# Substitutions at a nanobody interface with an anti-sigma factor antagonist

The target is an anti-sigma factor antagonist from Prauserella.

Target: MTLAAGDDGCVLATVVGELDAATAPALDAEIRALPAGETTALVLDLTRVGFCAAAGISTLLDLLEHTNSMGASLALVADSTPVIRPLELLGLADRFTMFPSRSAALASLGTAPAGS

Starting design, a nanobody (each chain is numbered sequentially from 1): QVQLVESGGGLVQAGGSLRLSCAASGSISGVLSTGWYRQAPGKQRELVATIRSSGIIDYADSVKGRFTISRDNAKNTVYLQMNSLKPEDTAVYYCRHLIREGRYNLPYWGQGTQVTVSS

Computed backbone of the complex, before any changes:
């Protein structure tokens, strides 16, 4: 996983490989360490995730609650069946802002009222 | 294309009330949730209240007990009733719909309405 922070408080997190009980705790810890007063948005790029287990889904829900509590928005970038399908099967997909690509997510943040 | 229009803003004295409306242009479907956000000069935009299509409502701690979000499905309009207003509530208020489009959920924003609370 890699993090990149922009000047506007948007953090891009890129996750590669698996999102499961073995890998989700590290993602959760990295996100919870982000500064609340400086982080306005978190973009999770999950397009390179090949497998998402139940523990991964639980972590996404926890991160949604965390970002809401810190006044930040959470957006998922997911164009693959391994992430979208588990969310749909659990009836949880509608809880998340979801873009097909990181460029679409970043463009949307640029057109948000505060950033344009 | 979906366009949202906020209305109901204005100047009001502390302790007063305003009711904001968020209406969509034309017919829309697939709205998963609606949020009210605000941004004061020199500050980050913050989430104020959300209402999901299920009816689940959440409020920011700073407005809980004073603000009420509601939805009129017949009019496709979402309201924010703001009571006991304080000078620190002064901001531009924006509504945002999260709308399902295919397998994705995309945000749509209004242009904002100014709320100014004088002491």
């Amino acid at each position: 996983m890699t993090l990149a922070a922009g000047d506007d408080g948007c953090v891009l997190a890129t996750v590669v490989g698996e999102l499961d009980a073995a890998t989700a705790p590290a993602l959760d810890a990295e996100i919870r360490a982000l500064p609340a007063g400086e982080t306005t948005a978190l973009v999770l790029d999950l397009t390179r995730v090949g497998f998402c287990a139940a523990a991964g889904i639980s972590t996404l829900l926890d991160l949604l609650e965390h970002t809401n509590s810190m006044g930040a928005s959470l957006a998922l970038v997911a164009d693959s069946t391994p992430v979208i399908r588990p969310l749909e099967l659990l009836g949880l997909a509608d809880r998340f802002t979801m873009f097909p690509s990181r460029s679409a997510a970043l463009a949307s943040l640029g057109t948000a009222p505060a950033g344009s | 294309q979906v366009q949202l229009v906020e209305s109901g803003g204005g100047l009001v004295q502390a302790g007063g009330s305003l009711r904001l409306s968020c209406a969509a242009s034309g017919s829309i479907s697939g709205v998963l949730s609606t949020g009210w956000y605000r941004q004061a000069p020199g500050k980050q935009r913050e989430l104020v209240a959300t209402i999901r299509s299920s009816g689940i409502i959440d409020y920011a701690d700073s407005v809980k007990g004073r603000f009420t979000i509601s939805r009129d499905n017949a009019k496709n309009t979402v309201y924010l009733q703001m009571n006991s207003l304080k000078p620190e509530d002064t901001a531009v208020y924006y509504c945002r719909h999260l709308i399902r489009e295919g397998r994705y959920n995309l945000p749509y924003w209004g242009q904002g309405t100014q709320v100014t609370v004088s002491s």

Every structure and every binding outcome below is computed, not measured, so whether any of these designs really binds is unknown.

## Step 1: arginine 96 and tyrosine 104

What happens when two CDR3 residues of the starting design change together, arginine 96 to serine and tyrosine 104 to histidine?

Prediction: The variant is a much poorer predicted binder, so the starting design remains the parent. In the parent, the binder's Tyr104 lies against Met98, Phe99 and Pro100 of the target, while Arg96 only grazes Thr97. The variant's placement is too uncertain to read new contacts. Histidine's smaller, more polar ring probably suits this largely nonpolar patch less well, though the serine may also contribute.

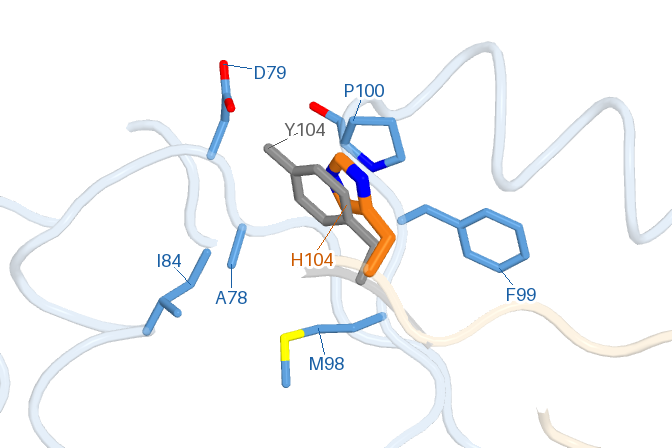
Close-up of tyrosine 104 to histidine, laid onto the earlier design's pose, with target residues Met98, Phe99 and Pro100 among those drawn; the old side chain is gray, the new one orange and the target blue. These views use one predicted model apiece and draw its polar contacts as dashes; only those that persist from model to model count as bonds in the text.

## Step 2: leucine 106 and proline 107

Still in CDR3, how does the parent respond to leucine 106 to lysine together with proline 107 to alanine?

Prediction: Predicted affinity decreases by a large margin, and the parent stays in place. Leu106 normally covers the target's Phe99, and Pro107 touches both Thr97 and Phe99. No trustworthy pose emerges for the double variant. A likely factor is lysine's charge, which is a poor match for an aromatic neighbor, but the two substitutions are not separated.

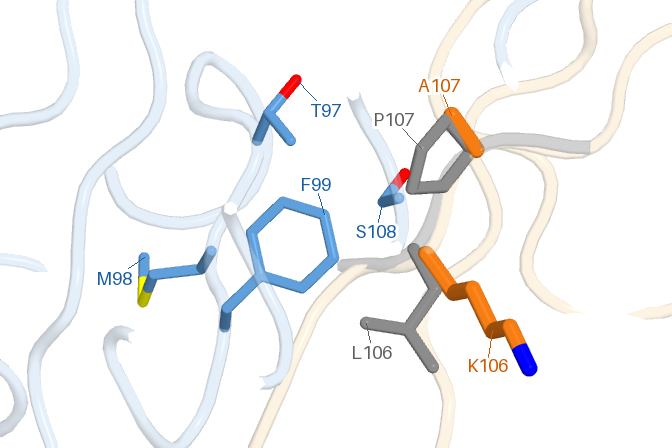
Close-up of leucine 106 to lysine and proline 107 to alanine, laid onto the earlier design's pose, with target residues Thr97 and Phe99 among those drawn.

## Step 3: leucine 32 and leucine 98

Isoleucine has the same atoms as leucine, arranged differently. Can it replace leucine 32 in CDR1 and leucine 98 in CDR3 at once?

Prediction: The variant comes out far behind, and the parent is unchanged. In the parent, Leu32 rests on the target's Asp94 and Leu98 on its Thr97. The model cannot settle on a pose for the variant. Since hydrophobicity barely changes, side-chain shape may matter at one or both sites; the contacts alone do not say which.

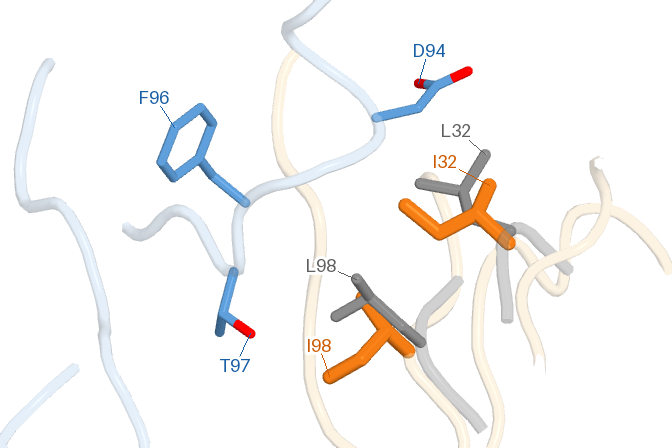
Close-up of leucine 32 to isoleucine and leucine 98 to isoleucine, with target residues Asp94, Phe96 and Thr97.

## Step 4: leucine 98 and arginine 103

Suppose leucine 98 becomes valine and arginine 103 becomes proline, both in CDR3. Does the parent gain or lose?

Prediction: It loses heavily in predicted affinity, so neither substitution is kept. Arg103 forms a salt bridge with the target's Glu88 and lies against Ile84, while Leu98 touches Thr97. The variant's interface cannot be read with confidence. Proline has no charge with which to answer Glu88, which may explain part of the drop; valine's share is unknown.

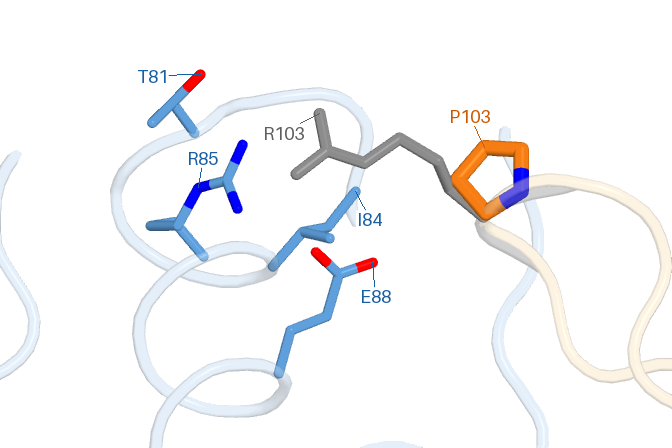
Close-up of arginine 103 to proline, with target residues Ile84, Arg85 and Glu88 among those drawn.

## Step 5: leucine 32 and serine 54

Now leucine 32 in CDR1 is cut back to alanine, and serine 54 in CDR2 becomes aspartate. What follows?

Prediction: The variant is a better predicted binder and becomes the new parent. Ala32 still rests on the target's Asp94, as Leu32 did. Position 54 has no lasting target contact before or after. Elsewhere, the binder's Ser53 gains a hydrogen bond to Asp94, while Arg100 keeps its salt bridge to Asp94 but loses the one to Glu88. Perhaps the smaller alanine leaves more room around Asp94, but the pair is untested separately.

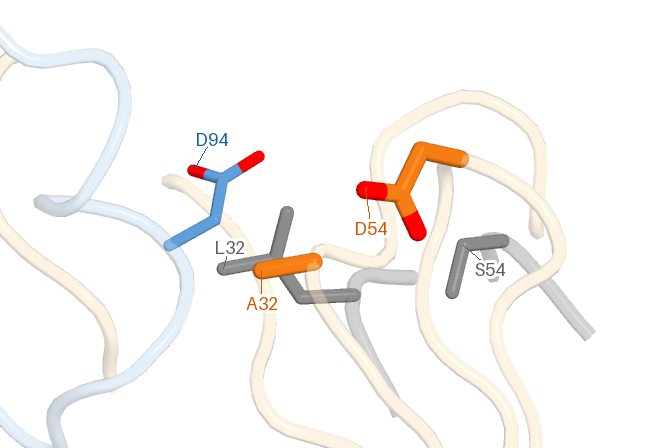
Close-up of leucine 32 to alanine and serine 54 to aspartate, with target residue Asp94.

## Step 6: arginine 96 and arginine 100

Two CDR3 arginines change in the new parent: arginine 96 to histidine and arginine 100 to leucine. How does the result compare?

Prediction: Predicted affinity decreases, and the parent holds. Leu100 makes no lasting contact where Arg100 had a salt bridge with the target's Asp94. His96 also loses the faint touch on Thr97. Tyr104 picks up a hydrogen bond to the backbone of the target's Ala78, evidently not enough to compensate. The lost charge pairing is the likeliest reason, since leucine cannot replace it.

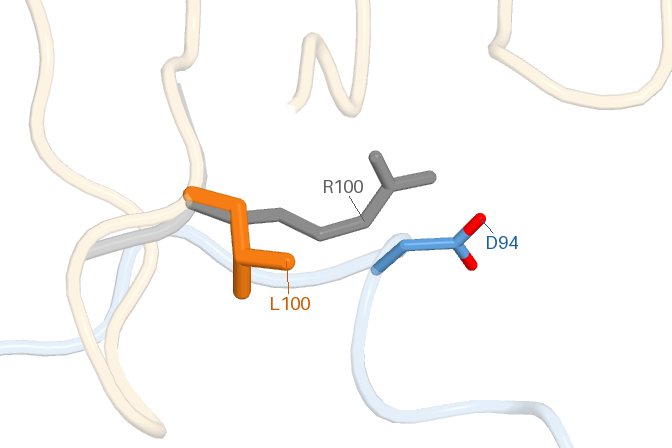
Close-up of arginine 100 to leucine, with target residue Asp94.

## Step 7: arginine 103 and tyrosine 104

What if neighboring CDR3 residues change together, arginine 103 to histidine and tyrosine 104 to tryptophan?

Prediction: The variant comes out ahead and becomes the parent. His103 exchanges the salt bridge with the target's Glu88 for a hydrogen bond, and still lies against Ile84. Trp104 keeps Met98, Phe99 and Pro100 covered and its side chain adds a hydrogen bond to the backbone of Ala78. Tryptophan's broad aromatic surface plausibly suits this patch, but histidine may share the credit: it also removes a positive charge that sat near the target's Arg85.

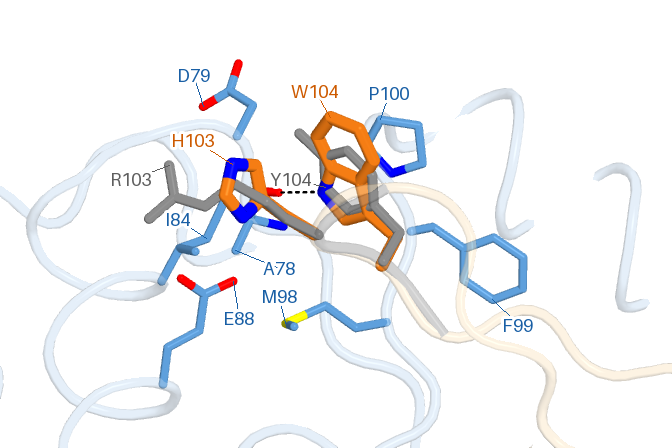
Close-up of arginine 103 to histidine and tyrosine 104 to tryptophan, with target residues Ala78, Glu88, Met98, Phe99 and Pro100 among those drawn.

## Step 8: arginine 100 and asparagine 105

In CDR3, can arginine 100 become asparagine while asparagine 105 becomes phenylalanine?

Prediction: The variant is a far poorer predicted binder, and the parent remains. Arg100 pairs with the target's Asp94. The side chain of Asn105 hydrogen-bonds to the backbone of Ala93 and Phe96, and its own backbone bonds with that of Met98. The variant has no reliable pose. Phenylalanine cannot supply the polar side-chain bonds, a probable cost, while asparagine 100 also gives up a charge.

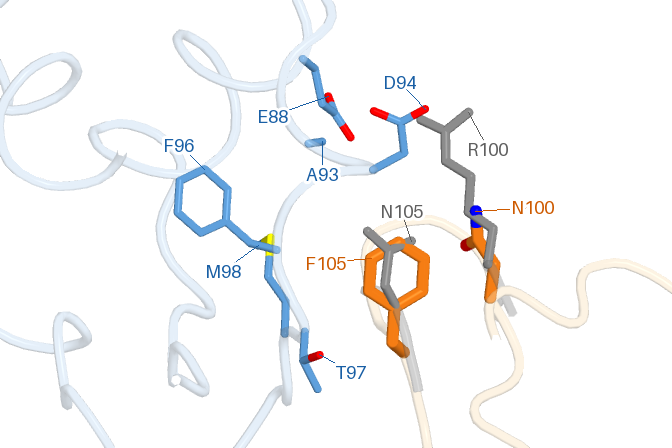
Close-up of arginine 100 to asparagine and asparagine 105 to phenylalanine, with target residues Ala93, Asp94, Phe96 and Met98 among those drawn.

## Step 9: arginine 96 and proline 107

How does the parent fare if arginine 96 becomes glutamate and proline 107 becomes arginine, both in CDR3?

Prediction: Predicted affinity falls sharply, so both substitutions are dropped. Pro107 sits against the target's Thr97 and Phe99, whereas Arg96 has only slight contact with Thr97. The variant's position on the target is left unresolved. A long, charged arginine probably fits poorly where compact proline sat, although the charge reversal at position 96 could also matter.

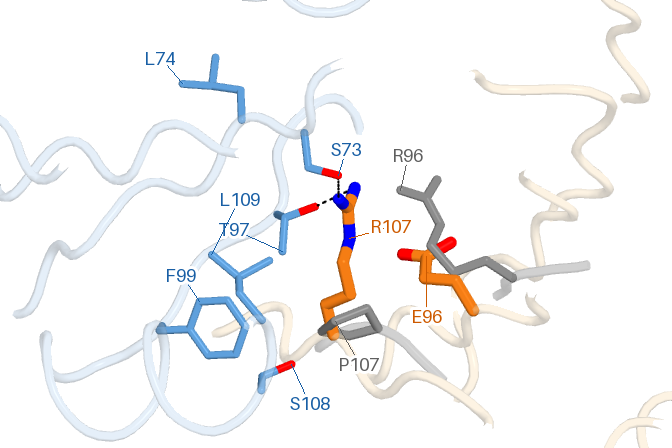
Close-up of arginine 96 to glutamate and proline 107 to arginine, with target residues Thr97 and Phe99 among those drawn.

## Step 10: alanine 32 and tryptophan 104

Two positions from earlier steps return: alanine 32 in CDR1 becomes tyrosine, and tryptophan 104 in CDR3 becomes isoleucine. What is the effect?

Prediction: The variant falls far behind, leaving the parent as it was. Ala32 had rested on the target's Asp94; Trp104 had covered Met98, Phe99 and Pro100 and bonded to the backbone of Ala78. No dependable new contacts can be described. Isoleucine lacks both an aromatic ring and a hydrogen-bonding group, a plausible reason, but bulky Tyr32 may also do harm.

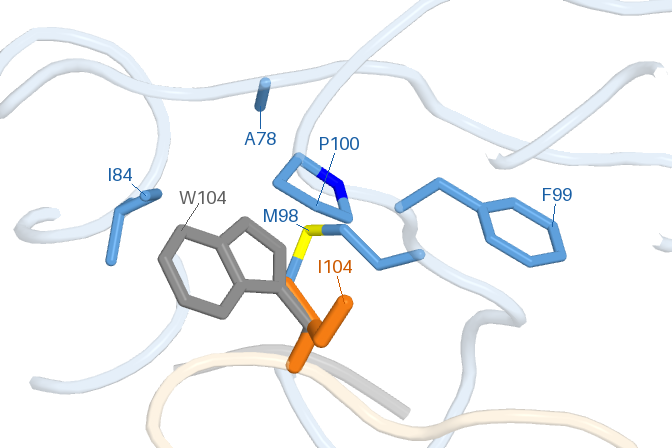
Close-up of tryptophan 104 to isoleucine, laid onto the earlier design's pose, with target residues Ala78, Met98, Phe99 and Pro100 among those drawn.

## Step 11: serine 33 and leucine 98

Would larger side chains help, with serine 33 in CDR1 changed to tyrosine and leucine 98 in CDR3 to arginine?

Prediction: They do not; the variant is a much poorer predicted binder and the parent is retained. Ser33 makes only marginal contact with the target's Asp94, and Leu98 lies on Thr97. The modelled complex is too uncertain to show what replaces these contacts. Both newcomers are much bulkier, so crowding is a reasonable suspicion, without proof of which one matters.

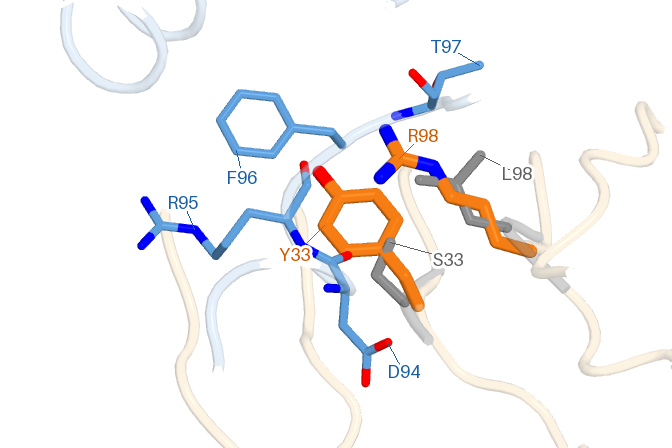
Close-up of serine 33 to tyrosine and leucine 98 to arginine, laid onto the earlier design's pose, with target residues Asp94, Arg95, Phe96 and Thr97.

## Step 12: arginine 100 and asparagine 105

If arginine 100 becomes serine and asparagine 105 becomes glycine, does CDR3 still support the interface?

Prediction: Predicted affinity decreases greatly, and the parent is kept. Serine cannot form Arg100's salt bridge with the target's Asp94. Glycine has no side chain to bond with the backbone of Ala93 and Phe96. These losses offer a likely joint explanation, but the variant's own pose is not reliable enough to confirm it.

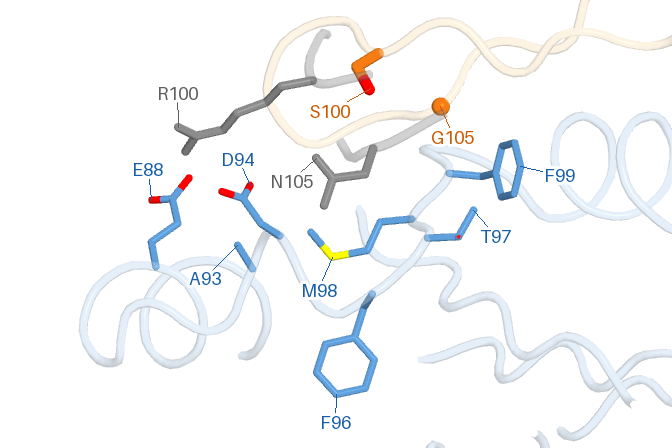
Close-up of arginine 100 to serine and asparagine 105 to glycine, with target residues Ala93, Asp94 and Phe96 among those drawn.

## Step 13: serine 33 and histidine 103

Asparagine now enters twice, replacing serine 33 in CDR1 and histidine 103 in CDR3. Which way does the balance tip?

Prediction: Neither way; the variant is about level with the parent, which stays. Asn33 gains a side-chain hydrogen bond to the backbone of the target's Asp94. Asn103 still touches Ile84 but loses histidine's contact and hydrogen bond with Glu88. A gain at one site may be offsetting a loss at the other, as the contacts suggest.

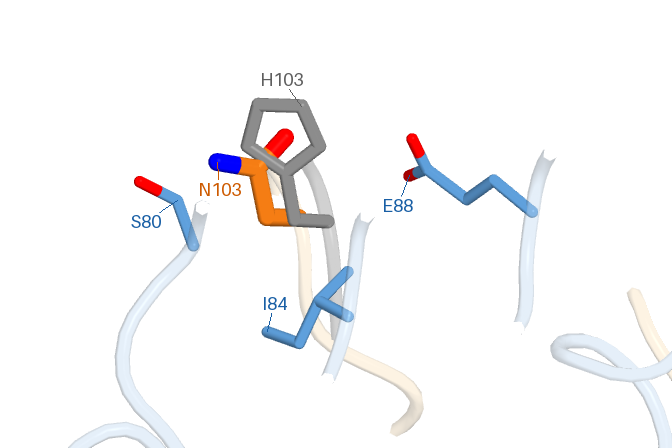
Close-up of histidine 103 to asparagine, with target residues Ser80, Ile84 and Glu88.

## Step 14: leucine 98 and asparagine 105

Two CDR3 side chains are trimmed: leucine 98 to valine and asparagine 105 to alanine. Can the parent spare them?

Prediction: Apparently not, as the variant comes out far behind and is not carried forward. Leu98 covers the target's Thr97, and Asn105 bonds to the backbone of Ala93 and Phe96. Again the pose is left in doubt. Alanine cannot make Asn105's side-chain hydrogen bonds, which probably contributes; valine's effect is not isolated.

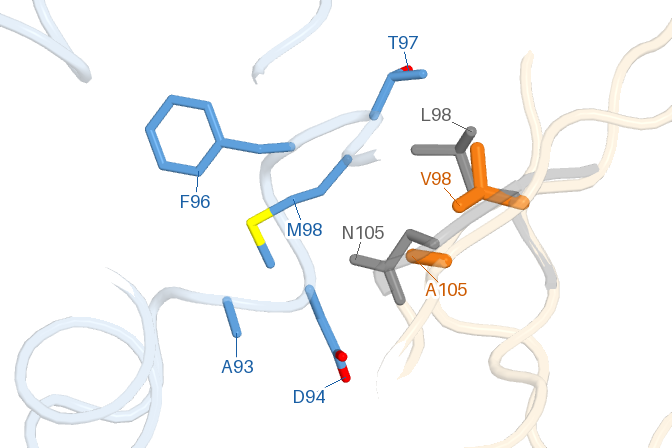
Close-up of leucine 98 to valine and asparagine 105 to alanine, laid onto the earlier design's pose, with target residues Ala93, Phe96, Thr97 and Met98 among those drawn.

## Step 15: serine 33 and arginine 52

Serine 33 again becomes asparagine, this time with arginine 52 in CDR2 changed to leucine. How does this pairing do?

Prediction: The variant is a better predicted binder and becomes the parent. Asn33 again bonds to the backbone of the target's Asp94. Leu52 still lies against Arg95, but no longer brings a positive charge close to it. Relief of that like-charge contact is a sensible partial explanation. Gln44 in the framework also gains a hydrogen bond to the backbone of Met70, and the credit cannot be divided.

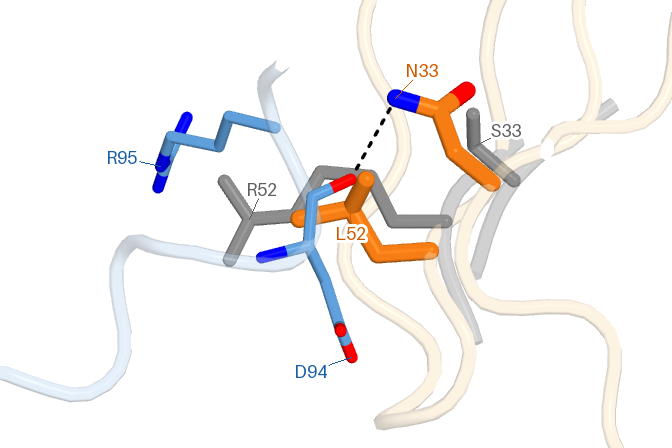
Close-up of serine 33 to asparagine and arginine 52 to leucine, with target residues Asp94 and Arg95.

## Step 16: serine 53 and leucine 106

What becomes of the parent when serine 53 in CDR2 is changed to alanine and leucine 106 in CDR3 to glutamate?

Prediction: Predicted affinity drops by a large amount, so the parent stands. The binder shifts on the target. Ala53 loses serine's hydrogen bond to Asp94, and Glu106 has no lasting contact where Leu106 covered Phe99. Asn33 and Gln44 lose their backbone hydrogen bonds too, while new contacts by Tyr37 and Gln44 do not make up the difference. A charged glutamate beside nonpolar Phe99 is a likely contributor.

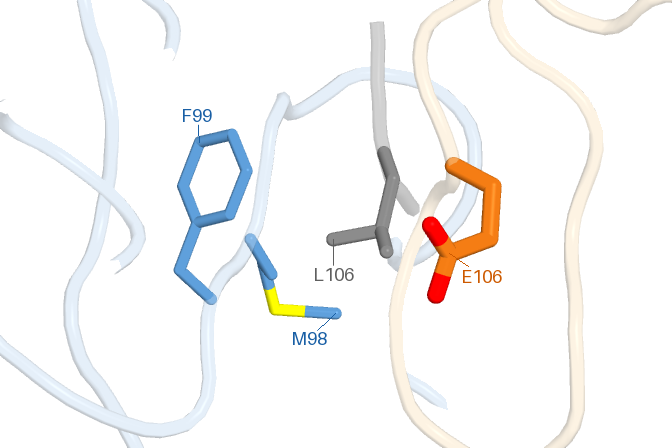
Close-up of leucine 106 to glutamate, with target residues Met98 and Phe99.

## Step 17: alanine 32 and leucine 98

Finally, how does the parent take alanine 32 to valine in CDR1 with leucine 98 to aspartate in CDR3?

Prediction: The variant comes out behind, and the parent is kept. Val32 still touches the target's Asp94, and Asp98 replaces leucine's packing with a hydrogen bond to Thr97. The pose shifts, however, and Asn33, Ser53 and Gln44 lose their hydrogen bonds to the target. Placing a negative charge near Asp94 may be unfavorable, though valine's part is unresolved.

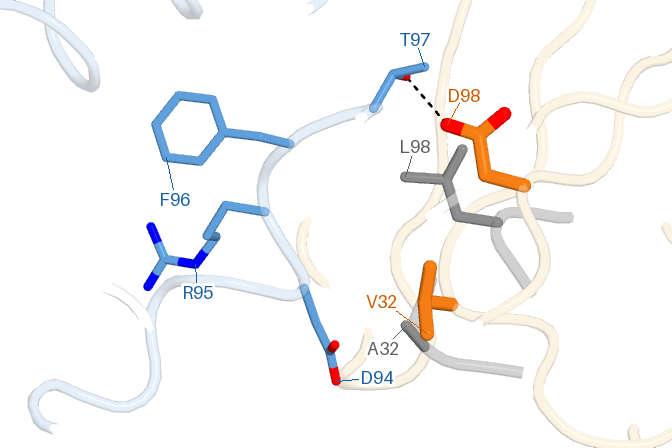
Close-up of alanine 32 to valine and leucine 98 to aspartate, with target residues Asp94, Arg95, Phe96 and Thr97.

## The resulting design

The best design overall is the parent from step 15. It carries alanine 32, asparagine 33, leucine 52, aspartate 54, histidine 103 and tryptophan 104, and is a far better predicted binder than the starting design.

Final design: QVQLVESGGGLVQAGGSLRLSCAASGSISGVANTGWYRQAPGKQRELVATILSDGIIDYADSVKGRFTISRDNAKNTVYLQMNSLKPEDTAVYYCRHLIREGHWNLPYWGQGTQVTVSS

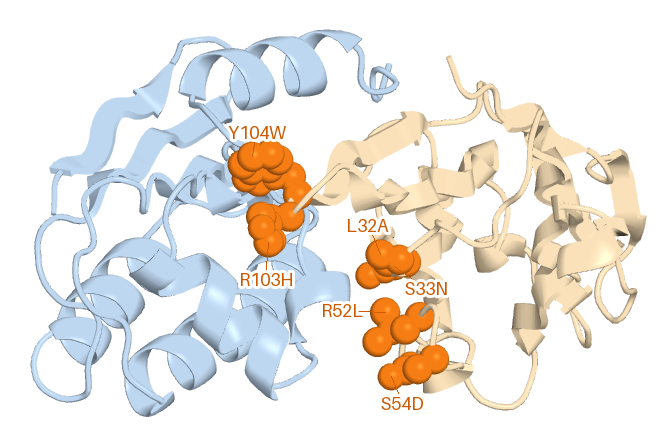
The whole final complex, with the target pale blue, the binder pale orange and the side chains that differ from the start shown as orange spheres.

## What this target wants from a binder

The predictions favor a CDR3 that meets the target's Thr97 to Pro100 stretch with mostly nonpolar side chains. Position 104 favors a large aromatic: tryptophan appears in the better design, while histidine and isoleucine appear in much poorer ones. Leucine at 106 and proline at 107 are best left alone, since every replacement tried there accompanies a large loss. Leucine at 98 also looks worth keeping; isoleucine, valine, arginine and aspartate all occur in poorer variants, though always with a partner substitution.

Polar contacts matter alongside this patch. Asparagine 105 is favored for its hydrogen bonds to the backbone of Ala93 and Phe96. Arginine 100 is favored for its salt bridge with Asp94. At position 103, a side chain that can reach Glu88 seems useful: histidine does well, proline does not, and asparagine is level only alongside a change at position 33.

Around Asp94 and Arg95, the predictions favor alanine at 32, asparagine at 33 and serine at 53, with uncharged leucine at 52 against Arg95. Tyrosine at 32 or 33 is best avoided. The aspartate at 54 has no steady contact, so its value remains unexplained.

In short, avoid charge beside Phe99, positive charge close to Arg95, and the loss of polar partners for Asp94 and the Ala93 and Phe96 backbone. Because substitutions were always made in pairs, these are leanings at each position, not isolated effects.